Client: The target is the KEOPS complex Pcc1-like subunit from an unclassified Methanoregula.

Target sequence: MQIEGTISTTHERAGCVADALRPDNLSSMETRAEGDRVITTISGRQVRSVIATVDDYLMNLAIAEDACSVSPHTAGAGRTRPAGKQEPR

Starting nanobody, numbered sequentially along the chain: QVQLVESGGGLVRPGGSLRLSCAASGSISSILAMGWYRQAPGKQRELVARIYDDGSTKYADSVKGRFTISRDNAKNAVYLQMNSLKPEDTAVYYCNADIWGDTITLYWGQGTQVTVSS

Consultant: Every structure and effect on binding here is a model's prediction, with no assay behind it.

Client: Is the nanobody predicted to bind better with D98S, in its CDR3?

Consultant: The starting design has no reliable pose, so D98 has no contacts to name. The prediction is no, worse. The swap shortens the side chain and removes a negative charge, but this variant is also hard to place on the target, leaving the cause open.

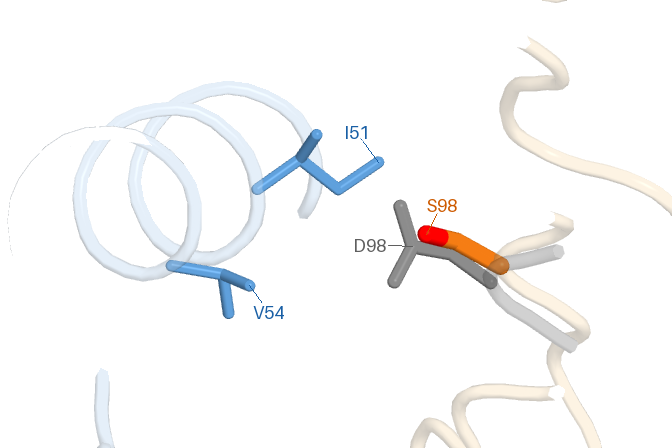
D98S near the target's I51 and V54, with the old side chain gray, the new one orange and target residues blue. In every panel, a dashed line is a polar contact in that particular model; a bond that most other predictions lack is treated as absent in the text.

Client: Does S56E, in CDR2 of the starting design, retain, exceed or fall short of its predicted binding?

Consultant: It retains it. Neither serine nor glutamate can be assigned a partner, and the added charge brings no clear gain, so the starting design stays.

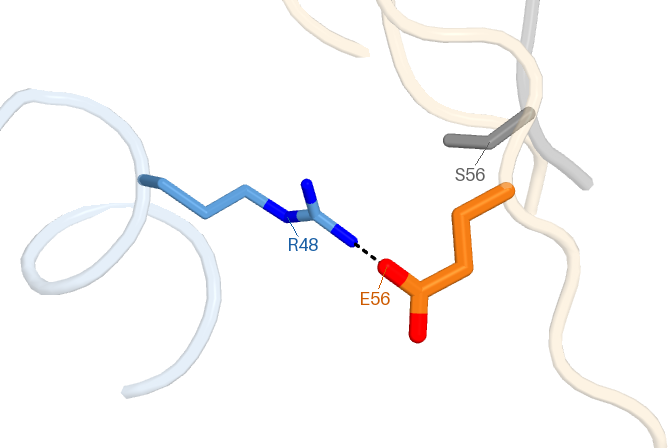
S56E with the target's R48.

Client: Also in CDR2, is the Y52G variant expected to bind more tightly?

Consultant: No, less tightly. Glycine gives up the whole aromatic side chain and loosens the backbone. Either could matter, since the docking is uncertain both before and after.

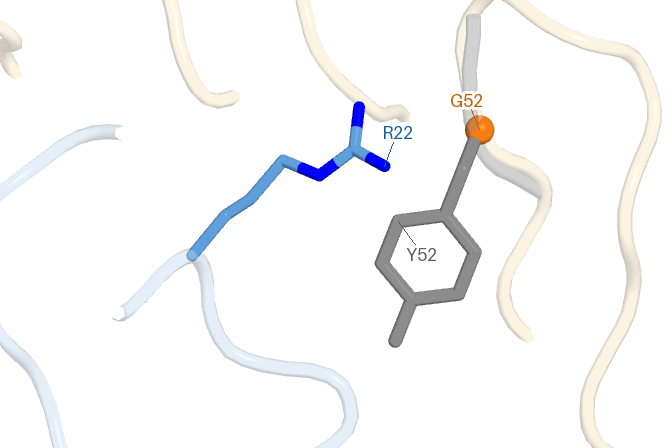
Y52G with the target's R22, the old binder laid onto the new pose.

Client: What does Y52K do to binding?

Consultant: It weakens predicted binding, again without a trustworthy pose. Lysine restores a long side chain, but a flexible, charged one is apparently no substitute for the ring.

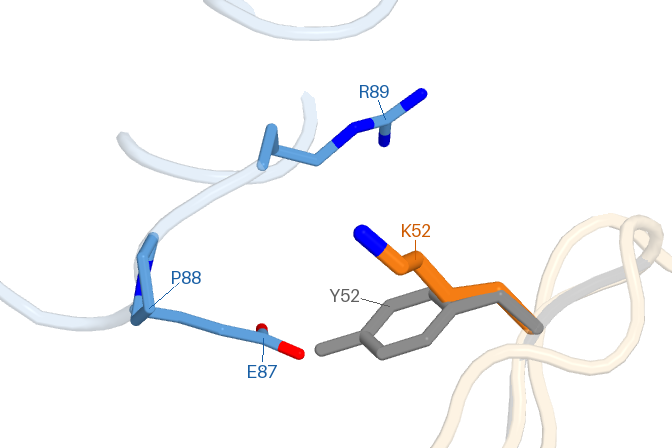
Y52K with the target's E87, P88 and R89, the old binder laid onto the new pose.

Client: Does the nanobody bind better with L106A, in CDR3?

Consultant: No, it is predicted to bind worse. Alanine offers much less hydrophobic surface than leucine, though neither model is firm enough to show what that surface would meet.

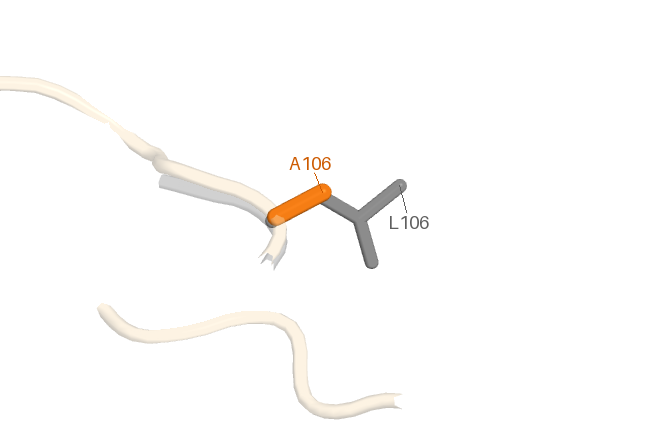
L106A, the old binder laid onto the new pose, with no target residue close enough to draw.

Client: How does Y52E, which puts a negative charge in CDR2, compare with the starting design?

Consultant: Its predicted binding falls short, and its placement remains unresolved. With lysine also losing, the trouble seems to lie in giving up tyrosine more than in the sign of the charge.

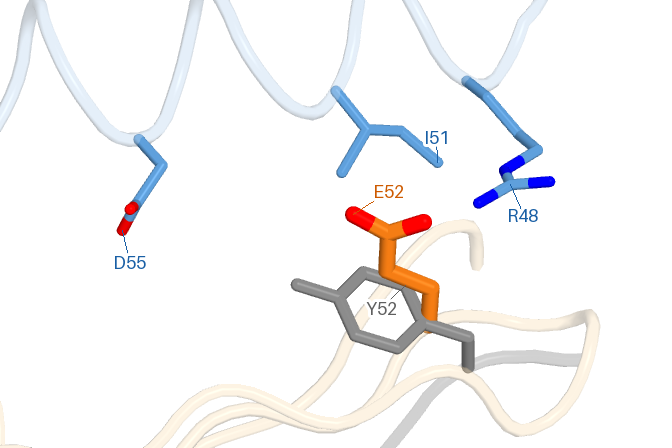
Y52E with the target's R48, I51 and D55.

Client: Would Y52R bind more tightly?

Consultant: No, less tightly, according to the model. Arginine has a flat end group and can donate hydrogen bonds, but that evidently does not replace tyrosine. No dependable contacts emerge.

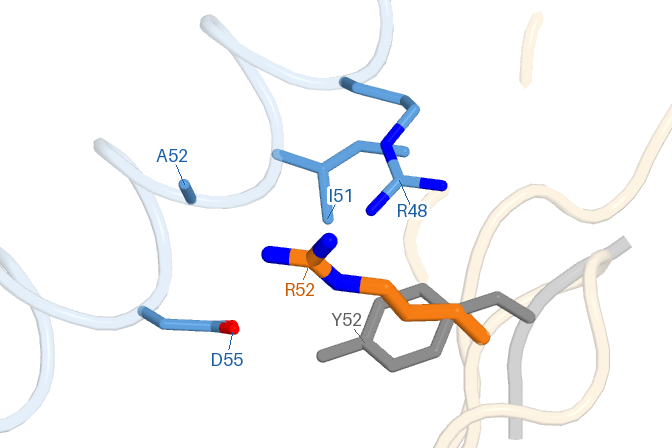
Y52R with the target's R48, I51, A52 and D55.

Client: What does L32D, in CDR1, do to binding?

Consultant: Predicted binding weakens. Aspartate is costly to bury where a leucine might sit comfortably, but that is a guess while the pose stays unsettled. The starting design is still the best design so far.

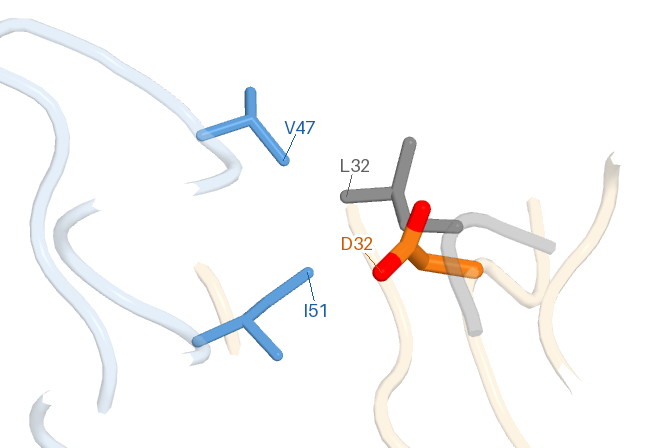
L32D with the target's V47 and I51.

Client: Is binding predicted to be better with M34S, at the end of CDR1?

Consultant: Yes, far better. A credible pose now appears, yet S34 makes no consistent contact with the target. This position usually points into a nanobody's core, so the smaller side chain may let the neighboring loops settle differently. The contacts alone do not explain the gain. M34S is carried forward.

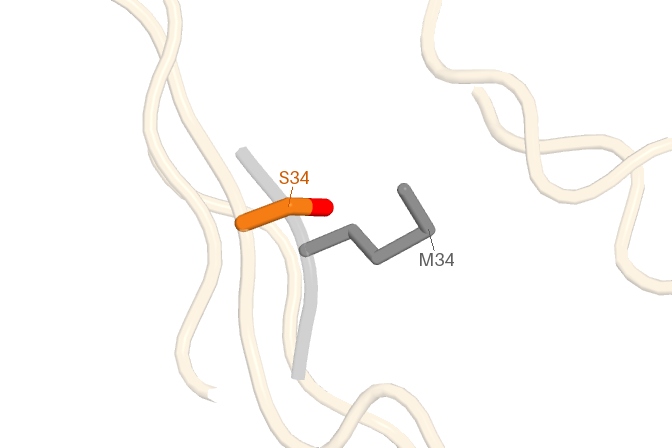
M34S, with no target residue close enough to draw.

Client: With M34S in place, the binder's S56 grazes the target's R48. Does S56E retain, exceed or fall short of the best design so far?

Consultant: It retains about the same predicted binding. E56 forms a salt bridge with R48, but an exposed charge pair may only repay the cost of displacing water and restraining two flexible side chains. S56 stays.

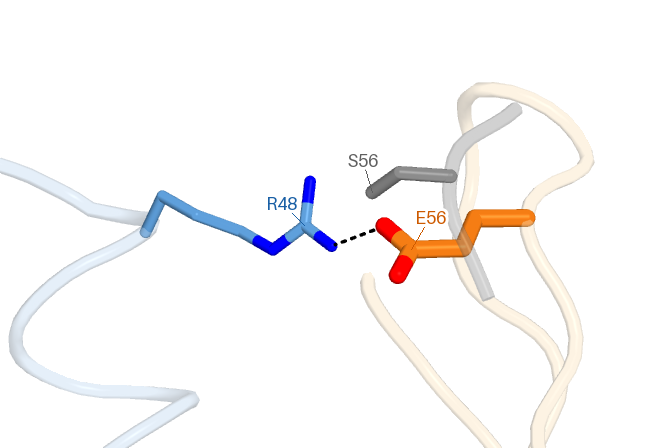
S56E in the M34S design, with the target's R48.

Client: D102, in CDR3, has no lasting contact with the target. Does the D102G variant bind more tightly?

Consultant: Yes, more tightly in the prediction. G102 has no steady partner either. The pose shifts, and two packing contacts disappear: the binder's Q44 with the target's D66, and the binder's W100 with the target's I3. Those losses cannot explain a gain. Glycine may ease a turn in the loop, or shedding the charge may help. The best design so far becomes M34S/D102G.

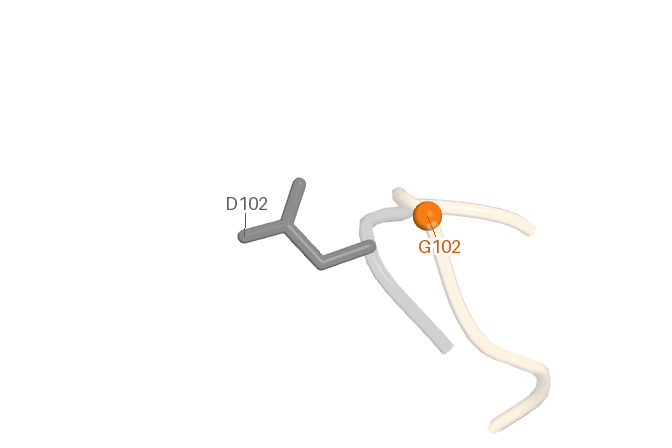
D102G, the old binder laid onto the new pose, with no target residue close enough to draw.

Client: In that design, the binder's L106 lies against the target's I7 and L58, and its backbone hydrogen-bonds to that of the target's T6. What does L106A do now?

Consultant: It greatly weakens predicted binding, and the model can no longer place the binder reliably. Alanine could still make the backbone bond, so the likely loss is leucine's hydrophobic packing between the target's strand and helix. That fits the same swap's decline in the starting design.

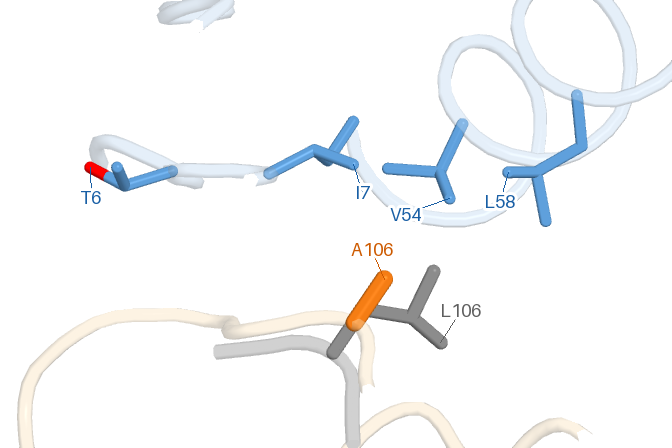
L106A with the target's T6, I7, V54 and L58.

Client: A33, in CDR1, only brushes the target's I51. Does the nanobody bind better with A33G?

Consultant: No, the prediction is far worse. G33 keeps no regular contact, the pose moves, and the binder's Q44 comes away from the target's I63. So light a touch hardly accounts for so large a drop, which suggests that alanine also steadies the loop.

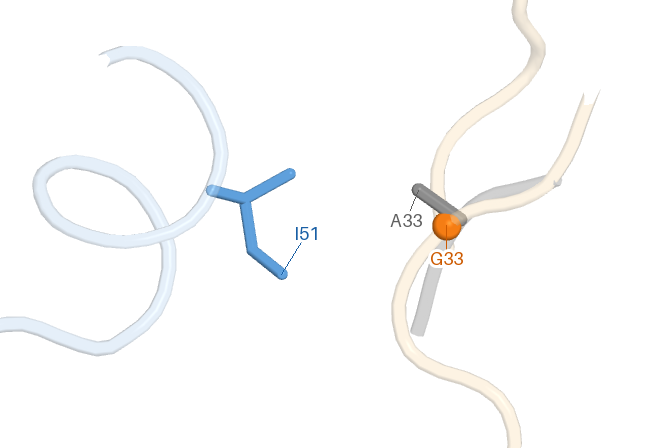
A33G with the target's I51.

Client: I104, in CDR3, nestles against the target's I3, V50 and I51, with backbone hydrogen bonds to its E4 and T6. Where does I104N stand against the best design so far?

Consultant: It falls far short in predicted binding and has no convincing pose. Asparagine is similar in size but polar, a poor match for that greasy patch. Isoleucine also favors an extended backbone, so the swap may undermine the pairing with the target's strand too.

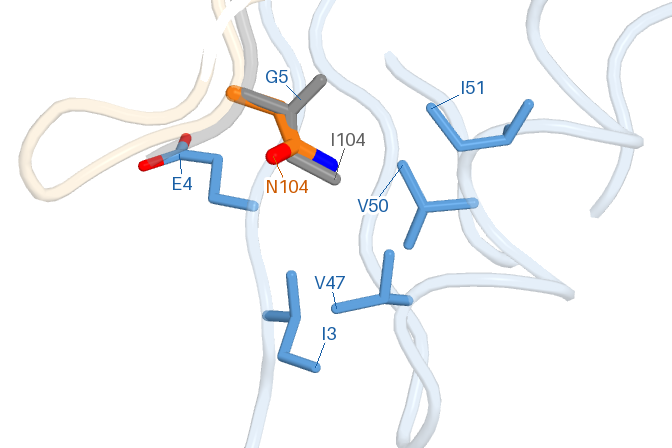
I104N with the target's I3, E4, G5, V47, V50 and I51, the variant laid onto the earlier design's pose.

Client: The binder's D98 now rests on the target's I51, close to the like charge of the target's D55. Does the D98A variant bind more tightly?

Consultant: No, it is predicted to bind far less tightly, and the pose becomes uncertain. Any relief from charge repulsion seems outweighed by losing aspartate's bulk or polar group. Serine, also small, lost here in the starting design.

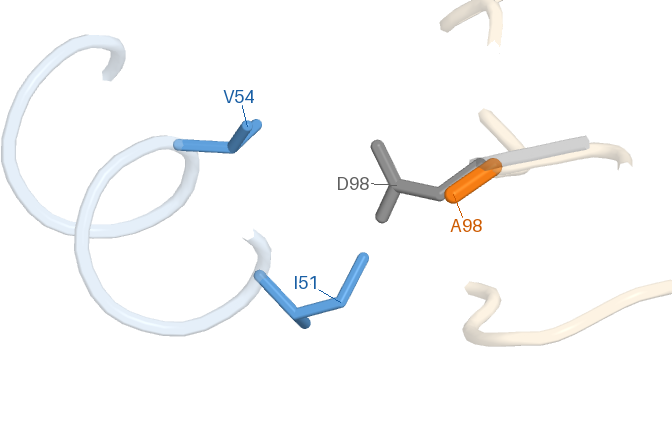
D98A with the target's I51 and V54, the variant laid onto the earlier design's pose.

Client: The binder's Y52 leans on the target's I51 and hydrogen-bonds to its D55. What does Y52I do to binding?

Consultant: It weakens it in the model. I52 only skims the target's R48. As the pose shifts, the binder's D54 gains packing with R48, but its Q44 leaves the target's I63 and its I104 leaves I51. Tyrosine probably suits this spot by pairing a ring for I51 with a hydroxyl for D55, a combination that isoleucine, glycine, lysine, glutamate and arginine all lack.

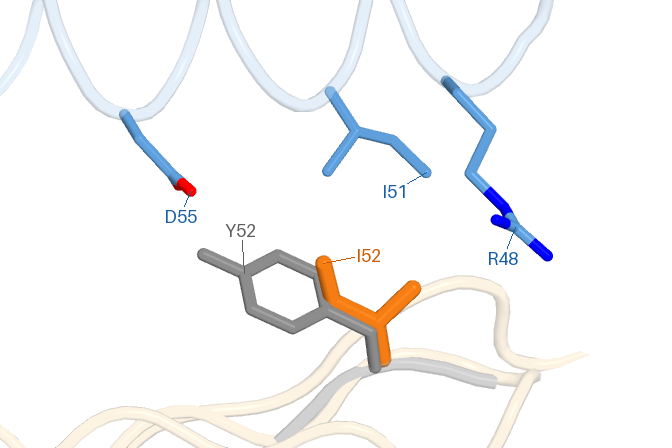
Y52I with the target's R48, I51 and D55.

Client: The best design so far still has D98 against the target's I51 and near its D55. Does it bind better with D98N?

Consultant: Yes, better, by prediction. N98 keeps the packing on I51, with no like charge facing D55. The pose adjusts so that the binder's A33 packs against I51 while its L32 lets go of that residue. Asparagine likely works because it removes the charge while preserving aspartate's size and polar character, whereas serine and alanine also shorten the side chain. D98N is kept.

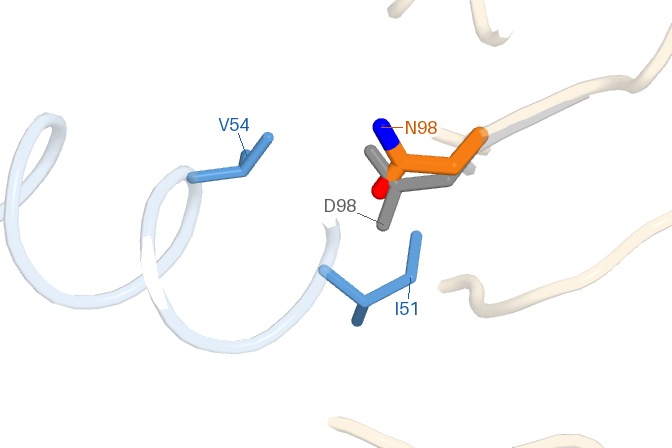
D98N with the target's I51 and V54.

Client: Which design is best overall?

Consultant: It is M34S/D102G/D98N. Its predicted binding is far better than the starting design's, though the modelled interface is only moderately certain.

Final sequence: QVQLVESGGGLVRPGGSLRLSCAASGSISSILASGWYRQAPGKQRELVARIYDDGSTKYADSVKGRFTISRDNAKNAVYLQMNSLKPEDTAVYYCNANIWGGTITLYWGQGTQVTVSS

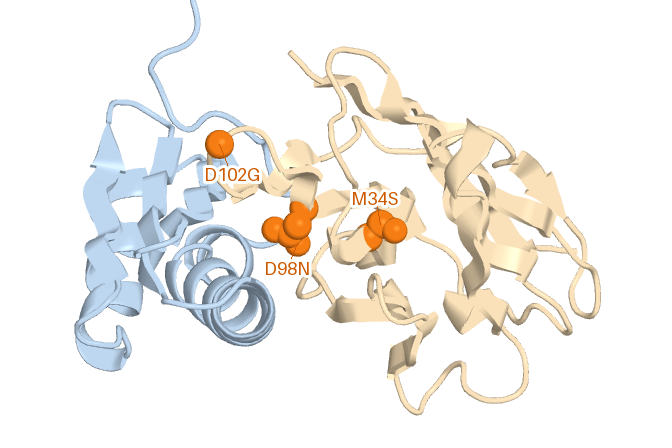
The final complex, target pale blue and binder pale orange, with side chains that differ from the start as orange spheres.

Client: What does this target want from a binder?

Consultant: The predictions favor a CDR3 that pairs its backbone with the target's strand at E4 and T6 and anchors itself with hydrophobic side chains. The binder's I104 covers the target's I3, V47 and V50, while its L106 covers I7 and L58. The binder's framework extends the interface, with Y37 and W108 on the target's L58 and Q44 on A62, I63 and D66, though no variant tests those positions.

Around the target's I51 and D55, the predictions favor tyrosine at binder position 52, neutral asparagine at 98 and alanine at 33. The binder's R50 adds a salt bridge to D55, and its L32 meets the target's V47. Serine at 34 and glycine at 102 seem to help indirectly, perhaps through loop shape.

The swaps to avoid, by these predictions, are those that make I104 polar, shrink L106 or position 98, replace Y52, put glycine at 33 or put aspartate at 32. A salt bridge from position 56 to the target's R48 brings no clear predicted benefit.